Side-chain changes in a nanobody designed against a bacterial plasmid stabilization system protein

Target sequence: MDYKIIWSPEALEDIDAIGEYIARDSAFYAESTVNKIYETPQSLIHFPKSGRVVPEIGDAAIRELYVFQYRLIYEIKGKEIYILTVIHGKRLLDKDQI

Starting nanobody sequence: QVQLQESGGGLVQAGGSLRLSCAASGRTFSILVTGWFRQAPGKEREFVAAIARVDGSTYDADSVKGRFAISRDNAKNTVYLQMNSLKPEDTAVYYCAATVKQLTNFGPEYFAYWGQGTQVTVSS

Backbone model:
Amino acid sequence: MDYKIIWSPEALEDIDAIGEYIARDSAFYAESTVNKIYETPQSLIHFPKSGRVVPEIGDAAIRELYVFQYRLIYEIKGKEIYILTVIHGKRLLDKDQI
Amino acid sequence: QVQLQESGGGLVQAGGSLRLSCAASGRTFSILVTGWFRQAPGKEREFVAAIARVDGSTYDADSVKGRFAISRDNAKNTVYLQMNSLKPEDTAVYYCAATVKQLTNFGPEYFAYWGQGTQVTVSS
């Protein structure tokens, strides 16, 4: 019920990289994309299992939401939701990365 | 590298209003909290107000509650401090500060990036 979202340092670096990449073509689109990445996981406070299980991992605690073409990878640990990384949708998550 | 530039300071009579602006540039996409501190001569830098990027929550020091309002314009990458009902004791250099940390306690030691400051002087 009262879940807390925690952004990992790796996820924040991913957001910087995503924003910088998009900003080469459009500062406006970079801002809107980054804001959507921050906004999308807020629903997890009420619905922590709403993301699908990451198929290449298969652990019920490690889930994803799609934000545009990006995968927002998160882990449920007790009453905390850790945003682990944000990767492009065509990229597979390496088990050793997490 | 994040750069913060304050503007909008100046001289105003007691009871008056000013609006401060903090424009951010550089690697701003991971900034989670932006806020304002102030420092009067001979005193320590004190927290004034902050806004969180993720949910838009705002935080005010008790000394300015009801008189100051912080807001953010995401499209312009700019944070504002609206200061109303100004008092001589609000006279200080006002600093914009930013951090990549999600905070609910706003000590200056948690902020990695600082502007140069803008002088606000409230005359009686």

The site was a largely helical face of the target, where acidic Asp16, Glu20 and Glu31 lay alongside a nonpolar surface including Leu12, Ile15, Val34 and Tyr38. The starting nanobody, which served as the first lead, met it mainly through the binding loops CDR1 and CDR2. Residues were numbered sequentially along each chain, not by an antibody scheme. All structures, and all gains, losses and ties in binding, were computed rather than measured.

The Phe29Asn mutant was sharply down in predicted affinity. In CDR1, Phe29 had nestled against target Ile15, Asp16, Gly19, Glu20, Ala30, Glu31 and Val34. With asparagine, no reliable binding arrangement emerged, suggesting that a small polar amide could not replace the ring on this broad surface.

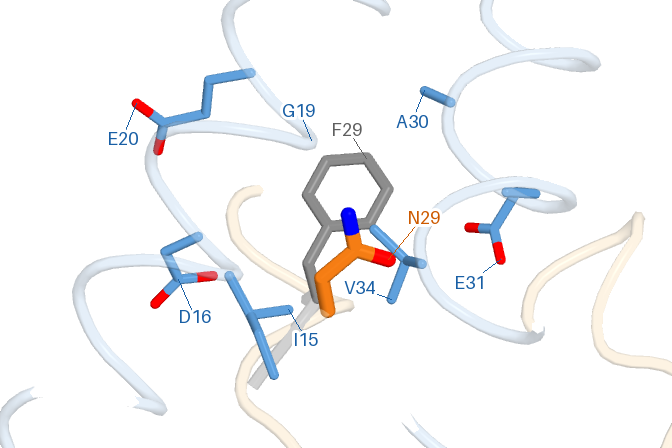
Phe29Asn overlaid on the earlier pose, with the old side chain gray, the new one orange, and target residues including Ile15, Ala30 and Val34 blue. Throughout, dashed lines are the polar contacts of just the one model drawn; some don't hold up in repeat predictions, and the text doesn't count them.

Taken alone, Gln102Arg was expected to bind far less tightly than the current lead. This CDR3 glutamine had made no consistent contact with the target, yet the mutant could not be placed with confidence. The starting contacts did not explain the loss.

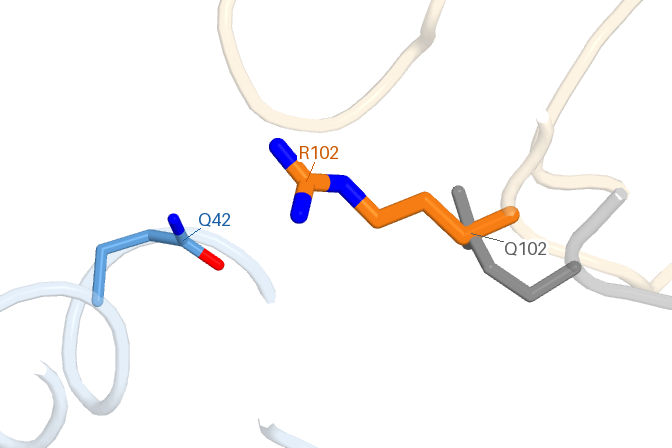
Gln102Arg, shown with target Gln42.

The Arg53His mutant was predicted to show much weaker binding than the current lead. Arg53 in CDR2 had formed a salt bridge with target Glu31 and rested against target Tyr38. Histidine, shorter and mostly uncharged, probably could not sustain that bridge, and the complex became poorly defined.

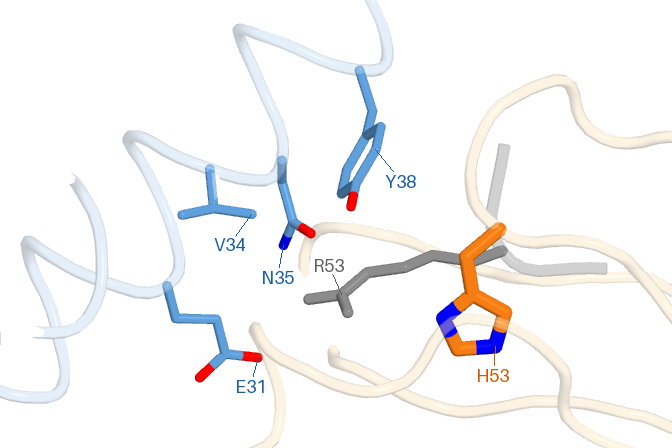
Arg53His, shown with target Glu31, Val34, Asn35 and Tyr38.

Relative to the current lead, Thr28Leu was modelled as a worse binder. The CDR1 threonine had grazed target Asp16 and Glu31, whereas leucine grazed only Asp16. A purely nonpolar side chain may have been a poor match for these acidic neighbors.

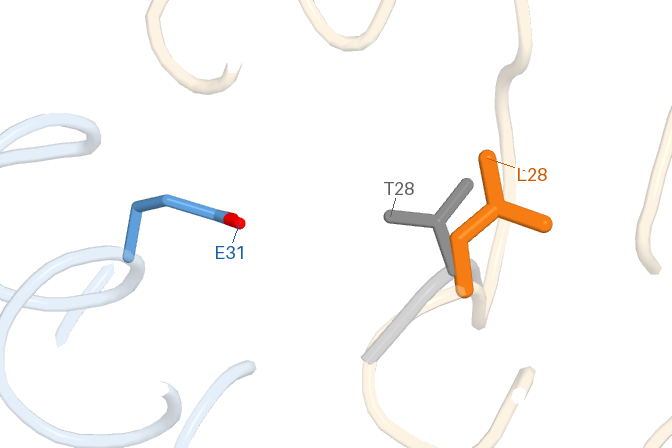
Thr28Leu, shown with target Glu31.

For Ser30Gly + Leu32Phe, predicted affinity fell steeply. In CDR1, Ser30 had hydrogen-bonded to target Asp16 and touched target Leu12, while Leu32 had lain against target Leu12 and Tyr38. The mutant had no dependable pose, which could have reflected the missing hydroxyl, the added bulk or both.

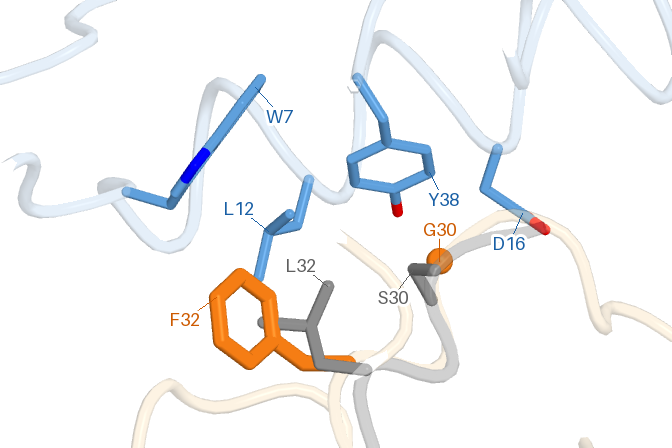
Ser30Gly + Leu32Phe, shown with target Trp7, Leu12, Asp16 and Tyr38.

On its own, Leu32Phe was expected to bind far less tightly than the current lead. This change was enough to leave the pose uncertain, perhaps because the ring did not fit beside target Leu12 and Tyr38. The separate effect of Ser30Gly therefore remained unknown.

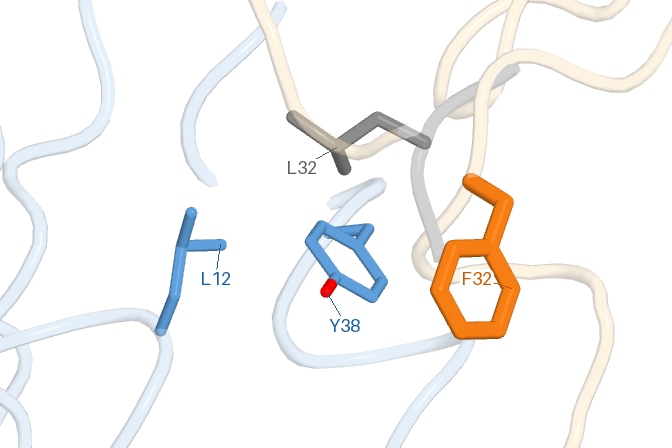
Leu32Phe overlaid on the earlier pose, with target Leu12 and Tyr38.

The Thr28Ser + Leu32Met mutant was predicted to show much weaker binding than the current lead. It yielded no convincing complex. Flexible methionine may have filled the space beside target Leu12 and Tyr38 less well than branched leucine, although trimming binder position 28 could also have contributed.

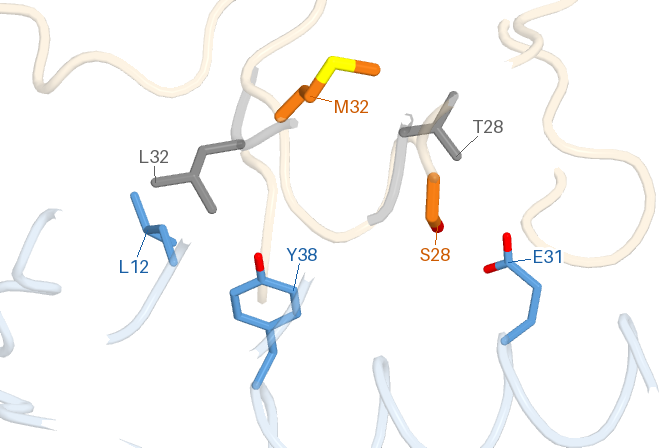
Thr28Ser + Leu32Met overlaid on the earlier pose, with target Leu12, Glu31 and Tyr38.

Against the current lead, Phe29Leu + Leu32Ile was modelled as a far worse binder. Both side chains stayed hydrophobic, but one lost its ring and the other branched closer to the backbone, and the nanobody's placement became unclear. Shape apparently mattered, though neither change was isolated.

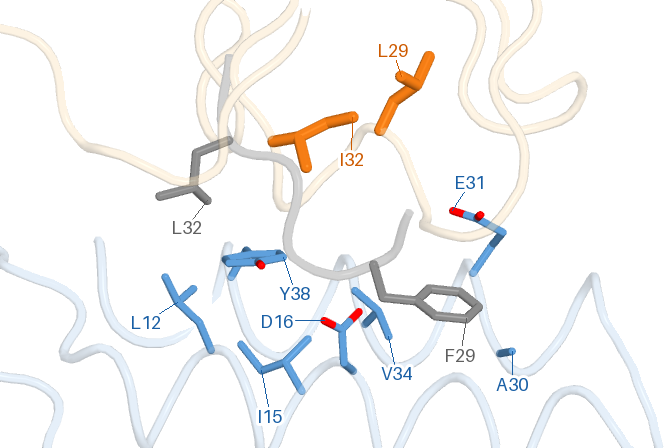
Phe29Leu + Leu32Ile overlaid on the earlier pose, with target residues including Leu12, Ile15, Val34 and Tyr38.

For Val54Ile + Val100Leu, predicted affinity was essentially flat. In CDR2, isoleucine kept valine's contact with target Tyr38 and also reached target Trp7. In CDR3, leucine only brushed target Leu12, as valine had. The extra nonpolar bulk brought no evident benefit, and the starting design remained the current lead.

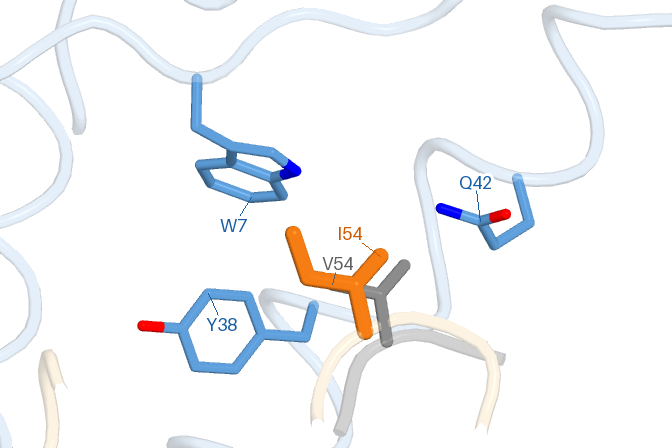
Val54Ile, shown with target Trp7, Tyr38 and Gln42.

Taken alone, Thr28His was expected to bind far more tightly than the current lead, and it was carried forward. Where threonine had merely skimmed the target, histidine formed a hydrogen bond with target Glu31. Binder framework residue Asn74 also settled against target Asn35. Histidine plausibly combined a donor group that leucine lacked with a longer reach than threonine.

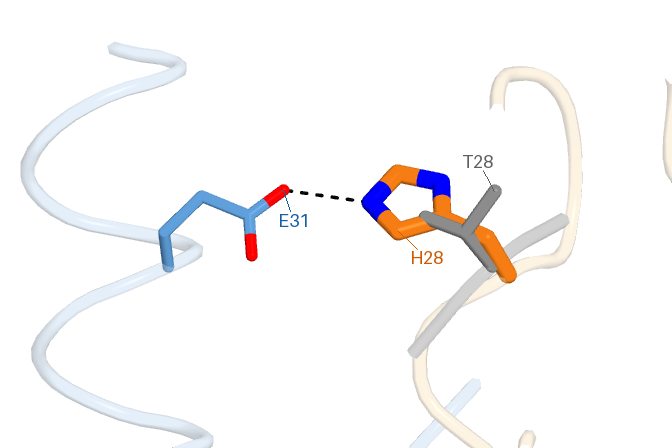
Thr28His, shown with target Glu31.

With Val100Lys, predicted affinity went up, and the change joined His28 in the current lead. A marginal contact with target Leu12 gave way to a salt bridge with target Asp16. In the binder framework, Arg72 gained a salt bridge with target Glu31, and Ala75 met target Phe28. Lysine's length and positive charge likely let it use an acidic partner that neither valine nor leucine could.

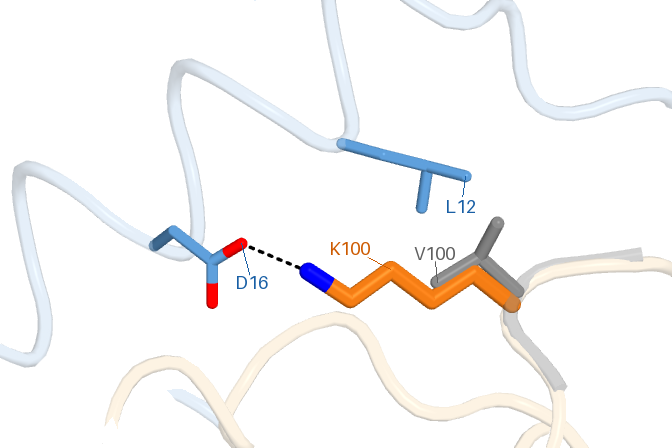
Val100Lys, shown with target Leu12 and Asp16.

The Phe29Tyr + Val54Phe mutant was predicted to bind about on par with the current lead and was not kept. Tyr29 preserved the contacts of phenylalanine. Phe54 pressed against target Trp7 and Tyr38, which valine by then only grazed. The framework contacts of binder Arg72 and Ala75 disappeared, however, possibly offsetting the new packing.

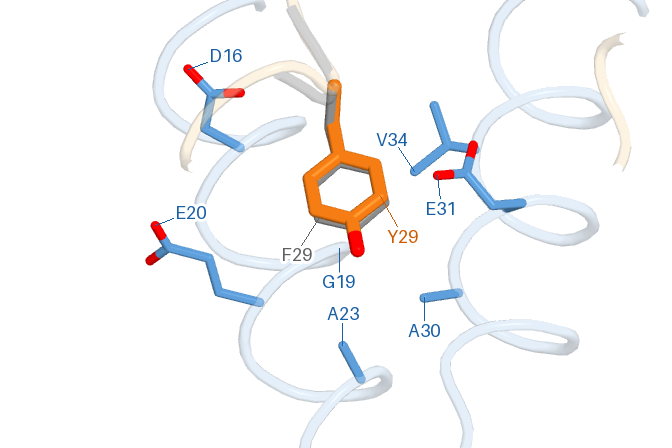
Phe29Tyr, shown with target Asp16, Gly19, Glu20, Ala23, Ala30, Glu31 and Val34.

Relative to the current lead, Phe29Tyr + Val54Glu was modelled as a better binder, and both changes were retained. Tyr29 held the earlier contacts except that with target Glu31, and Glu54 lay against target Tyr38. Binder Ala75 left target Phe28, but the binder's Arg72 salt bridge survived. Comparison with the preceding mutant favored glutamate over phenylalanine at position 54, perhaps because it was compatible with that bridge. Whether tyrosine itself helped was unresolved.

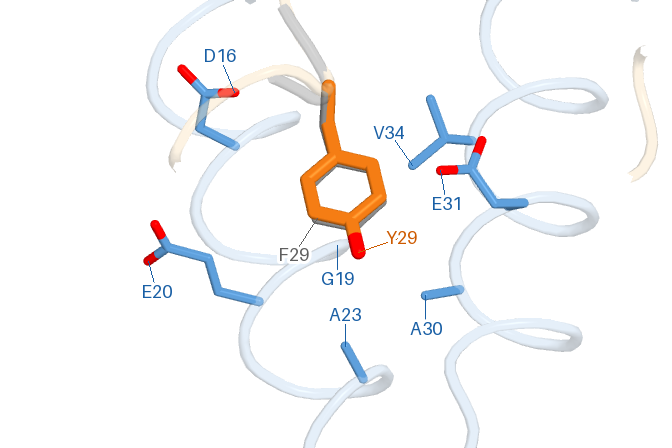
Phe29Tyr in this mutant, shown with target residues including Gly19, Ala23, Ala30 and Val34.

For Ile31Val, predicted affinity stayed roughly level, and the current lead was unchanged. Either CDR1 side chain made only glancing contact with target Tyr38, consistent with a peripheral role. A backbone hydrogen bond between binder Asn74 and target Asn35 was lost without apparent cost.

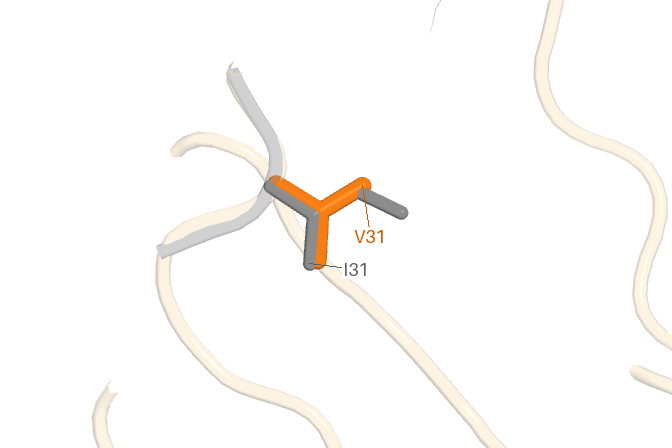
Ile31Val, with no target residue near enough to be drawn.

By itself, Arg53Ala was expected to bind less tightly than the current lead. Arginine had paired with target Glu31, hydrogen-bonded to target Asn35 and leaned on target Tyr38. Alanine kept only a faint touch on Tyr38. Binder Arg72 also lost its salt bridge, and renewed contact between binder Ala75 and target Phe28 evidently did not compensate.

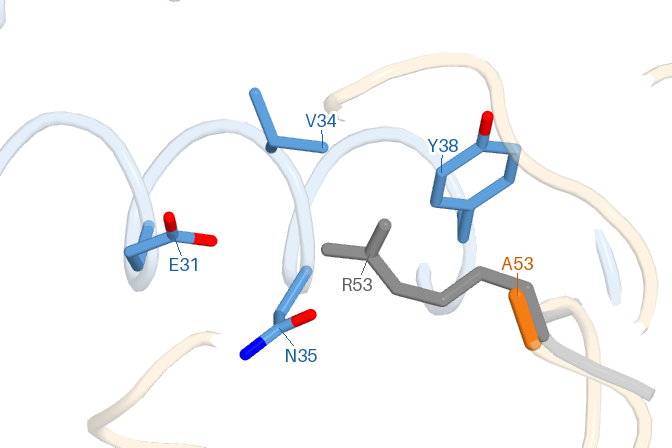
Arg53Ala, shown with target Glu31, Val34, Asn35 and Tyr38.

The Arg53Asn mutant was predicted to show weaker binding than the current lead. Asparagine made no lasting target contact, and the bridge from binder Arg72 to target Glu31 again disappeared. Together with the histidine and alanine results, this suggested that the position needed arginine's reach and charge, with polarity alone being insufficient.

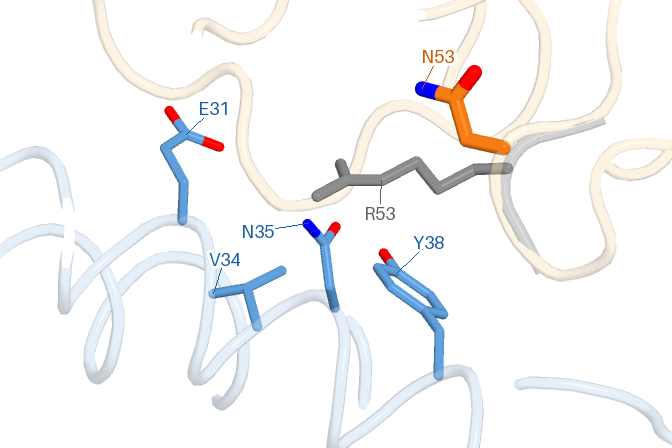
Arg53Asn, shown with target Glu31, Val34, Asn35 and Tyr38.

The best design overall carried Thr28His + Phe29Tyr + Val54Glu + Val100Lys. Its interface was modelled with confidence, and its predicted binding was far better than that of the starting nanobody.

Final nanobody sequence: QVQLQESGGGLVQAGGSLRLSCAASGRHYSILVTGWFRQAPGKEREFVAAIAREDGSTYDADSVKGRFAISRDNAKNTVYLQMNSLKPEDTAVYYCAATKKQLTNFGPEYFAYWGQGTQVTVSS

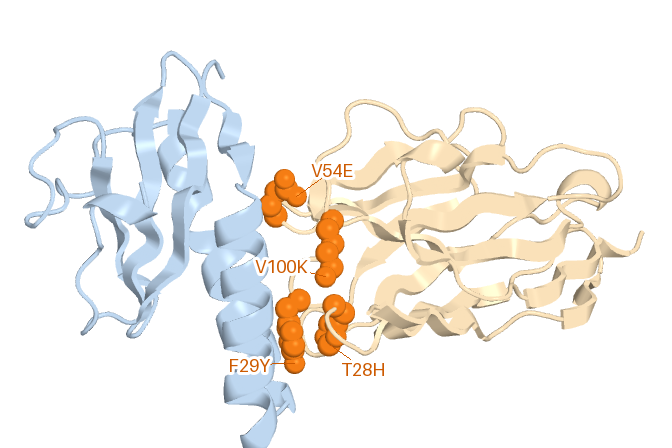
The whole final complex, with the target pale blue, the binder pale orange and the side chains that differ from the start as orange spheres.

Overall, the predictions favored a binder that combined well-fitted nonpolar contacts with partners for the target's acids. The packing came from an aromatic ring at binder position 29, either phenylalanine or tyrosine, and from Leu32 against target Leu12 and Tyr38. Around these, the favored side chains were positive or able to donate hydrogen bonds. Binder His28, Arg53 and Arg72 engaged target Glu31, binder Ser30 and Lys100 engaged target Asp16, and binder Arg27 paired with target Glu20. Single changes supported the choices at positions 28, 53 and 100 most directly. Glutamate was favored at position 54 in the company of Tyr29. So was glutamine over arginine at 102, which in the final model hydrogen-bonded to the backbone of target Ile5 and Trp7.

The predictions argued against removing the ring at binder position 29, replacing Leu32, shortening Arg53 or placing leucine at 28. Larger hydrophobic side chains at 54 and 100 offered no clear gain in the combinations tried.